# Minibinder design against an Actinomycetota cupin protein

The site on this cupin domain-containing protein from Actinomycetota posed a problem of mixed chemistry. Acidic and branched hydrophobic residues alternate along one strand, beside loops containing proline, leucine and more charge. A binder had to cover greasy side chains without stranding their charged neighbours away from water.

Target sequence: MLTFAGLTLVVHADAAATGGVFSVIEELPPLSDTPLHVHQHEDEYFHAVEGEHVIRIGDREHRLAPGESVVAPRGTPHAQRRVVPGEGRILLVVAPAGLEGFFRRLADAEARGCLDDEARRAASAAYGITWLPDTDVEIEIGNHHRVEDELTDTPHRGPRPARPLL

Starting minibinder, 82 residues: MKFGRYKLRVRFNDWDGPLERALYRIAGYEFTEEDREAIRRKRFEAQLALDAEYRRTAGRPSEEAIKRILKKYFEELLEELQ

A model of the two together, with the target as the first chain:
């Protein structure tokens, strides 16, 4: 059983148990939401045990009821939230094994009174985890020359028009 | 200018939504599967670039670097979709 930052996790199978092939980790209530991030090294399978969860994978959200599952492939941004804050139980299978080391490092840092933002960032970097900020950028698109082509007030009745110039 | 320029707010977790909505409003255009493949590919490239920046800065990429990465790869996507 690992604890840090108010989270409780159980490592059911780790790299030693599976020969490095996969790990099984369970998040116990009270659950927090997990911000958007990417795993460089692991595919992550989410299985809802109790409660309902929303797993964002890429640009889609997946609502999981107990017994339902979804996979977040490595390199794909994902996030977790609870339908009812703090409630639920979710099982993670990660492949290959190794993500349990990140959680163990954070739990050890907290037990020593050393869990701060630098420790979290260093652990994230060491385990190939990139936290994606909510930062946006403004980009302009448009076509400067074809206003007259829009004089026909005809909704989508025929073949779709060609993609506008960007 | 009579044809509207559209300003899109792009972020790592909402890459294609703003563009899709804009193209639909302008011309009724819906992304093809080829378009969606290009979008997925460029988003992945941008994420790899962000991961590299994350490692280079020991977990502290600047907001300016994040914006540069988003802008660079999204503009490359726009060129691919032409």
């Amino acid at each position: 059983m690992l604890t840090f930052a108010g989270l409780t996790l159980v490592v059911h199978a780790d790299a030693a148990a599976t020969g490095g092939v996969f790990s099984v980790i369970e998040e116990l209530p009270p659950l927090s939401d997990t911000p958007l991030h990417v795993h460089q090294h692991e595919d992550e399978y989410f299985h809802a045990v109790e409660g309902e969860h929303v797993i964002r994978i890429g640009d889609r959200e997946h609502r999981l009821a107990p017994g339902e599952s979804v996979v977040a492939p490595r390199g794909t941004p994902h996030a977790q939230r609870r339908v009812v804050p703090g409630e639920g139980r979710i099982l993670l299978v990660v492949a290959p094994a190794g993500l349990e080391g990140f959680f163990r490092r954070l739990a050890d840092a907290e037990a020593r009174g050393c869990l701060d933002d630098e420790a979290r960032r260093a652990a994230s970097a060491a385990y190939g985890i990139t936290w994606l900020p909510d930062t946006d950028v403004e980009i302009e698109i448009g076509n400067h020359h074809r206003v007259e082509d829009e004089l026909t007030d005809t909704p989508h009745r025929g073949p779709r028009p060609a993609r506008p110039l960007l | 200018m009579k044809f509207g320029r559209y300003k899109l707010r792009v972020r790592f977790n909402d890459w294609d939504g703003p563009l899709e909505r804009a193209l639909y409003r302008i011309a009724g255009y819906e992304f093809t599967e080829e378009d969606r493949e290009a979008i997925r590919r460029k988003r992945f490239e941008a994420q790899l670039a962000l991961d590299a920046e994350y490692r280079r800065t020991a977990g502290r990429p600047s907001e300016e670097a994040i914006k540069r990465i988003l802008k660079k790869y999204f503009e490359e996507l726009l060129e691919e979709l032409q």

All structures and outcomes described here were computed, and none was measured. At each step a script mutated the parent, meaning the best design up to that point.

## 1. V10F and K71L

Binder V10, in strand 1, became a larger aromatic residue, and K71, in helix 3, became leucine. Their original contacts were unknown because the starting design had no reliable placement on the target. The variant scored below the parent and was dropped. It also lacked a dependable pose, leaving the decline unexplained.

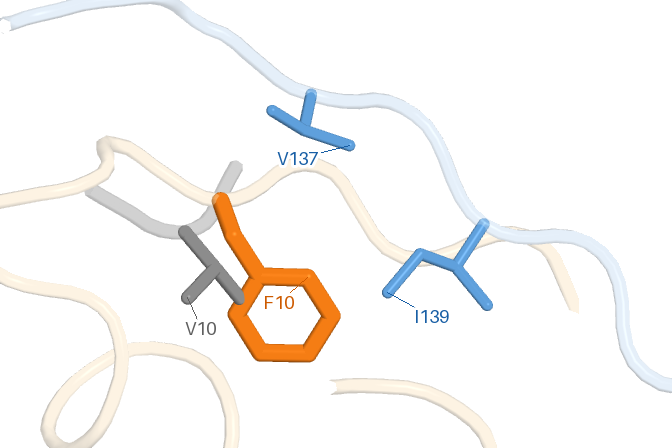
V10F with target V137 and I139, showing the old side chain in gray, the new one in orange and target residues in blue. Each close-up shows one of several predicted models, with close polar atoms joined by dashes; a bond that most other predictions lack is treated as absent in the text.

## 2. Q47R and R55H

These mutations added a positive charge at one point on binder helix 2 and largely removed one at another. Neither old residue had assignable contacts. The pair underperformed in silico, so the parent stayed. No trustworthy complex emerged to suggest a reason.

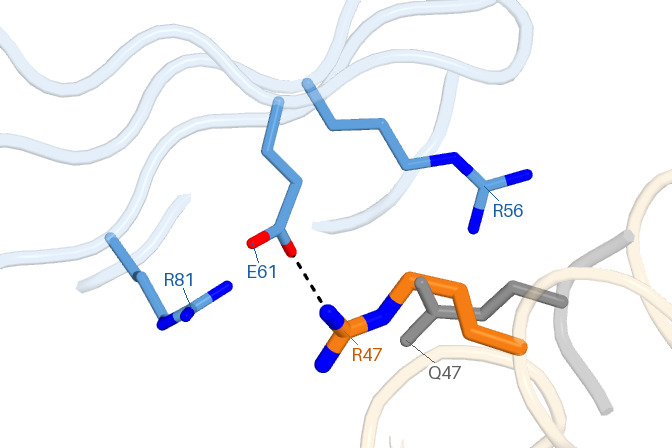
Q47R with target R56, E61 and R81, the old binder superimposed on the new pose.

## 3. R11M and R43L

Two binder arginines with unknown partners, in strand 1 and helix 2, became hydrophobic. The result scored below the starting design and was set aside. Its placement was again uncertain, although losing positive charge may have been unhelpful against an acidic site.

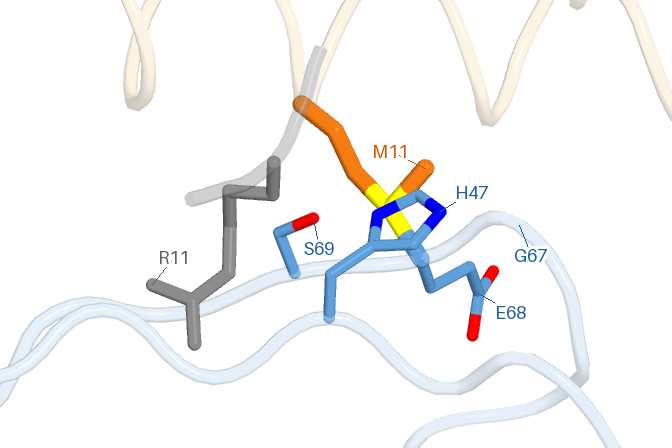
R11M with target H47, G67, E68 and S69, the old binder superimposed on the new pose.

## 4. R9Y, F12T and F74L

Binder R9 in strand 1 became tyrosine, F12 in the following loop became threonine, and F74 in helix 3 became leucine. None had established contacts. This variant scored far above the parent and replaced it.

A defined interface appeared. Binder Y9 hydrogen-bonded to target E138 and lay against T152 and T154, while binder L74 met target I141. Binder T12 formed hydrogen bonds with target P133, D134 and T135 and rested against V137. A small hydroxyl-bearing residue plausibly suited this exposed backbone better than phenylalanine, but the three contributions were not separated.

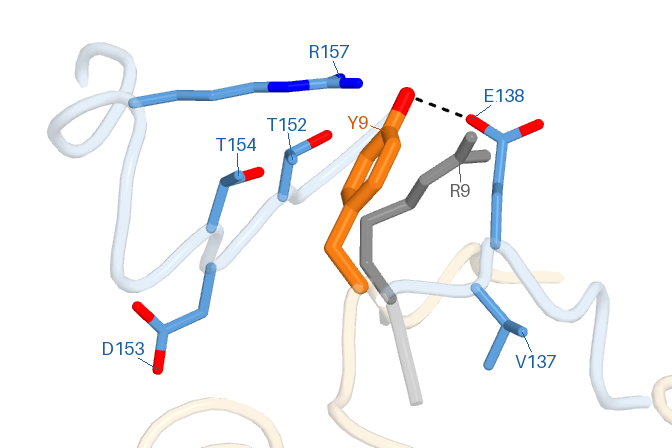
R9Y with target V137, E138, T152, D153, T154 and R157, the old binder superimposed on the new pose.

## 5. L8M and T12V

Binder L8 had paired its backbone with target I139 and touched I141, while binder T12 had bonded to target P133 through T135. With methionine and valine in their places, the design underperformed heavily in silico and was discarded. It no longer docked reliably. Valine resembles threonine in shape but lacks the hydroxyl, so lost hydrogen bonding was a plausible cause, though the flexible methionine could also have contributed.

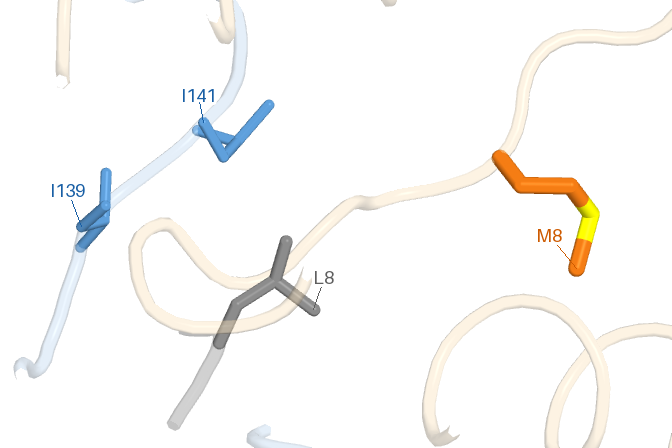
L8M with target I139 and I141, the variant overlaid on the parent's pose.

## 6. Y9R and N13S

Binder Y9, which had bonded to target E138, returned to arginine. Binder N13, a loop residue touching target L36 and D134 and bonding to the backbone of L132 and P133, shortened to serine. The variant scored far below the parent, which was retained. Its pose was unresolved. Disturbing two hydrogen-bonding positions together may have been too much for this parent.

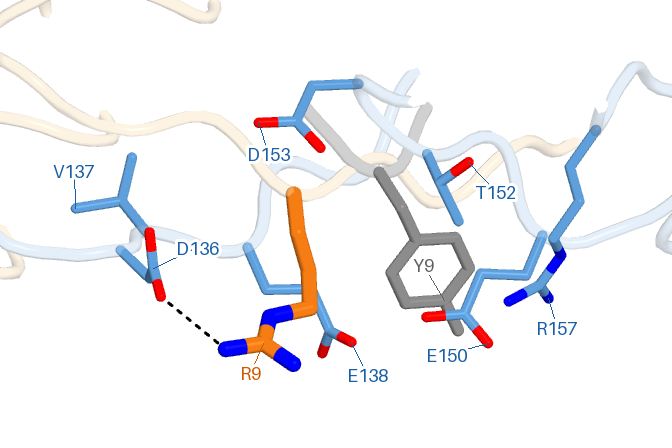
Y9R with target D136, V137, E138, E150, T152, D153 and R157.

## 7. Y6F, N13S and R40E

The same serine mutation came with removal of the hydroxyl from binder Y6, the strand partner of target I141, and charge reversal at binder R40 in helix 2, which had grazed target D59. In silico, the parent outperformed this combination by a wide margin and stayed. The variant had no dependable placement. Repulsion from target D59 or weaker loop bonding were possible causes.

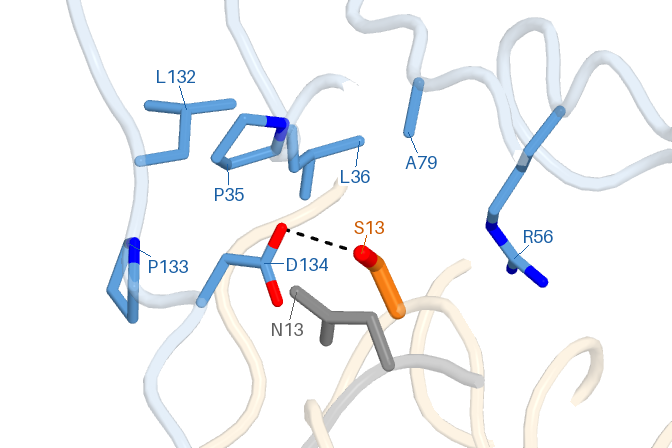
N13S with target P35, L36, R56, A79, L132, P133 and D134.

## 8. V10R, R11N and R60S

In strand 1, binder V10 had paired with the backbone of target V137, and binder R11 had formed salt bridges with target D134 and D136. Binder loop residue R60 had sat near the like-charged target R121. Mutating all three gave a design that scored far below the parent and was not kept. No clear pose remained. Placing a charge beside hydrophobic residues and removing the salt bridges probably outweighed any relief of repulsion.

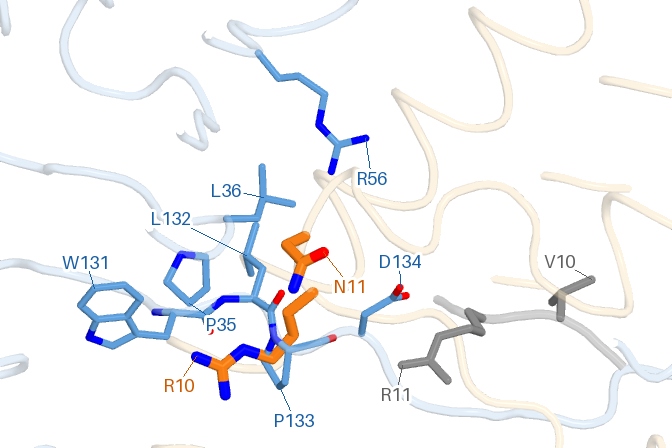
R11N and V10R with target P35, L36, R56, W131, L132, P133 and D134, the variant overlaid on the parent's pose.

## 9. K2M and R60E

Binder loop residue K2, in glancing contact with target N143, became methionine, and binder R60, near target R121, became glutamate. The pair underperformed severely in silico and was dropped. Charge reversal might have been expected to attract target R121, yet the complex became uncertain. The parent's contacts did not explain this.

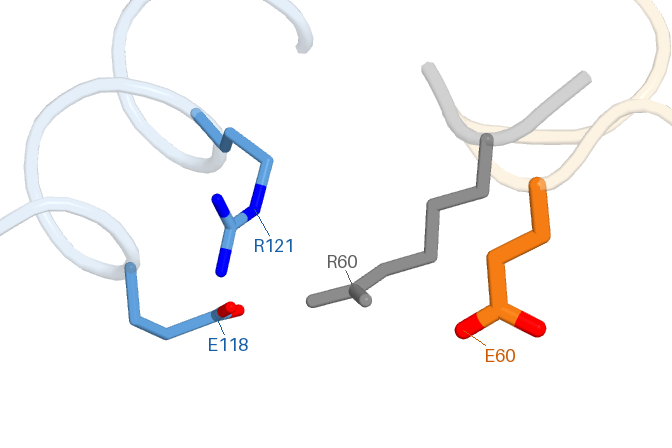
R60E with target E118 and R121, the variant overlaid on the parent's pose.

## 10. R40H and E75A

Binder R40 had only brushed target D59, whereas binder E75 in helix 3 had leaned on target I141. With histidine and alanine substituted, the variant scored far below the parent, which remained in place. It could not be positioned reliably. Alanine may have left target I141 less covered, since glutamate's methylene groups can pack against hydrophobic surfaces, but the histidine's role was unknown.

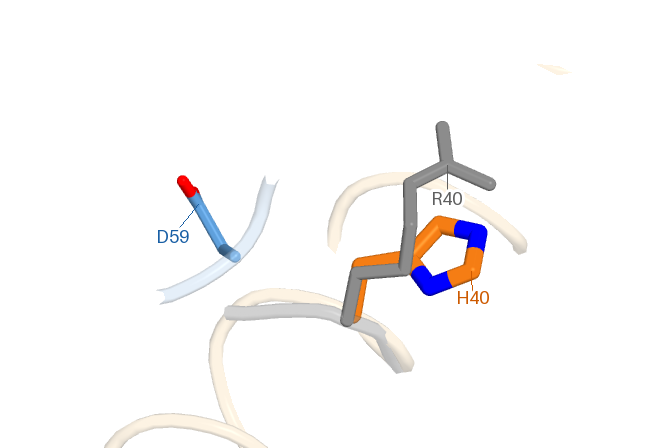
R40H with target D59, the variant overlaid on the parent's pose.

## 11. K2T and D51A

Binder K2, at the fringe of target N143, became threonine. Binder D51 in helix 2, which had contacted target V38, T130 and L132 and hydrogen-bonded to T130, became alanine. This design outperformed the parent in silico and was carried forward.

Binder T2 skimmed target H144, and binder A51 touched only target L132. Binder F3 gained contact with target G142, while binder Q47, Y54 and R55 lost packing against target P77, T130 and Q40, respectively. Removing a carboxylate from a partly hydrophobic patch may have repaid those losses, although K2T could have shared the credit.

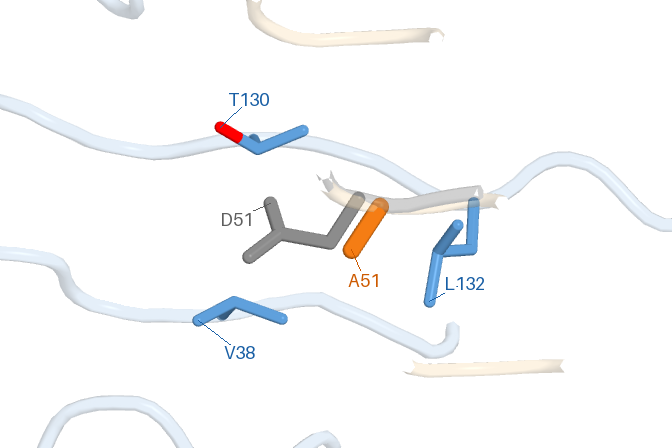
D51A with target V38, T130 and L132.

## 12. A27L, E30D and L70K

Binder A27 in helix 1 and E30 in a loop had made no lasting target contact, while L70 in helix 3 had rested on target I139. The triple mutant scored far below the parent and was rejected.

The pose shifted. Binder K70 formed a salt bridge with target D134, bonded to the T135 backbone and lay across V137 and I139. Binder L27 stayed clear, and D30 grazed target G158 and R160. Despite some added packing elsewhere, hydrogen bonds from binder F3 to target N143 and binder T12 to target P133 disappeared. The lysine may have satisfied its charge at the expense of strand alignment.

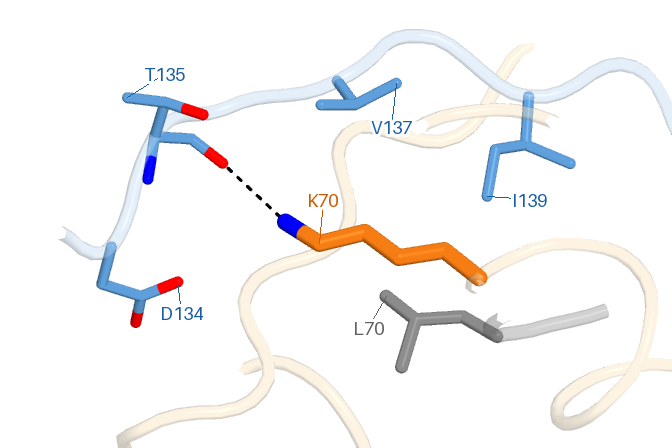
L70K with target D134, T135, V137 and I139.

## 13. N13S and Y24E

Binder N13, bonded to the backbone of target L132 and P133, again became serine. Binder Y24 in helix 1, without a consistent target partner, became glutamate. The variant scored about level with the parent, which was kept.

Binder S13 hydrogen-bonded to target D134 and, through its backbone, R56, while binder E24 stayed off the interface. Binder D14 gained a salt bridge to target R56, and binder T12 lost its bond to target D134. These exchanges may have balanced out. Serine was tolerated here, so it could not simply be blamed for steps 6 and 7.

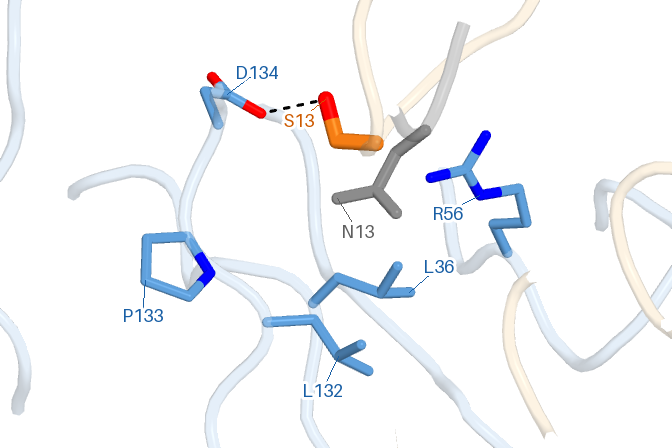
N13S with target L36, R56, L132, P133 and D134.

## 14. L8S and V10Y

Binder L8 and V10 had paired through their backbones with target I139 and V137. Changing them to a small polar residue and a bulky aromatic made the design underperform sharply in silico, and it was discarded. No credible pose survived. Backbone pairing probably depended on suitably sized hydrophobic side chains, consistent with the losses in steps 1 and 8, which also replaced V10.

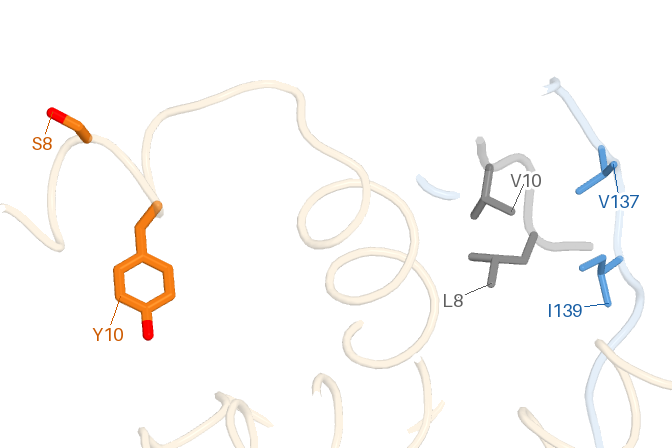
V10Y and L8S with target V137 and I139, the variant overlaid on the parent's pose.

## 15. Y9R and Y24E

Binder Y9, which had packed against and bonded to target E138, reverted to arginine, and the noncontacting binder Y24 became glutamate. The variant scored above the parent and succeeded it.

Binder R9 formed a salt bridge with target D136, while binder E24 found no steady partner. Backbone pairing with target N143 passed from binder F3 to G4, and binder F3 and L74 lost contact with target G142 and I139, respectively. Arginine plausibly complemented the strand's acidic face, but step 6 suggested that any benefit depended on the surrounding sequence, and Y24E may also have mattered.

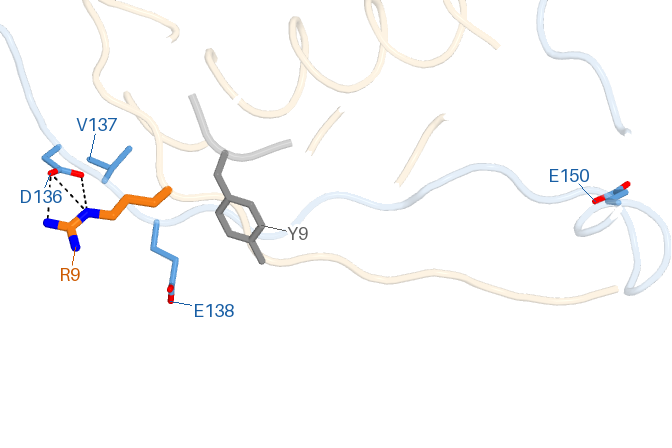
Y9R with target D136, V137, E138 and E150.

## What this target wants from a binder

The best design came from step 15. It carried K2T, F12T, Y24E, D51A and F74L, scored far above the start and had a confidently predicted interface.

Final sequence: MTFGRYKLRVRTNDWDGPLERALERIAGYEFTEEDREAIRRKRFEAQLALAAEYRRTAGRPSEEAIKRILKKYLEELLEELQ

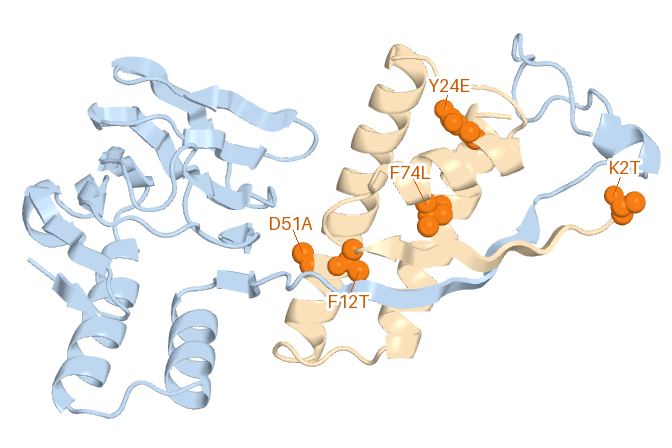
The whole final complex, with the target pale blue, the binder pale orange and side chains differing from the start as orange spheres.

The predictions favored a binder strand whose G4, Y6, L8 and V10 paired with target N143, I141, I139 and V137. Aliphatic side chains at binder positions 8 and 10 suited the hydrophobic face, and arginines at 9 and 11 met target D136 and D134, with tyrosine also workable at 9. Small polar residues, threonine at binder position 12 and asparagine or sometimes serine at 13, bonded around target P133.

The helices supplied further cover. Binder F44 and L48 packed against target P77, binder A51 and Y54 against target L132, and the long binder side chains K67 and E75 against target V137, I139 and I141.

The predictions disfavored variants with bulk or charge at binder position 10, serine or methionine at 8, no arginine at 11, a hydrophobic residue at 12, lysine at 70 or alanine at 75. Every step combined mutations, so each of these single-position preferences remained an inference.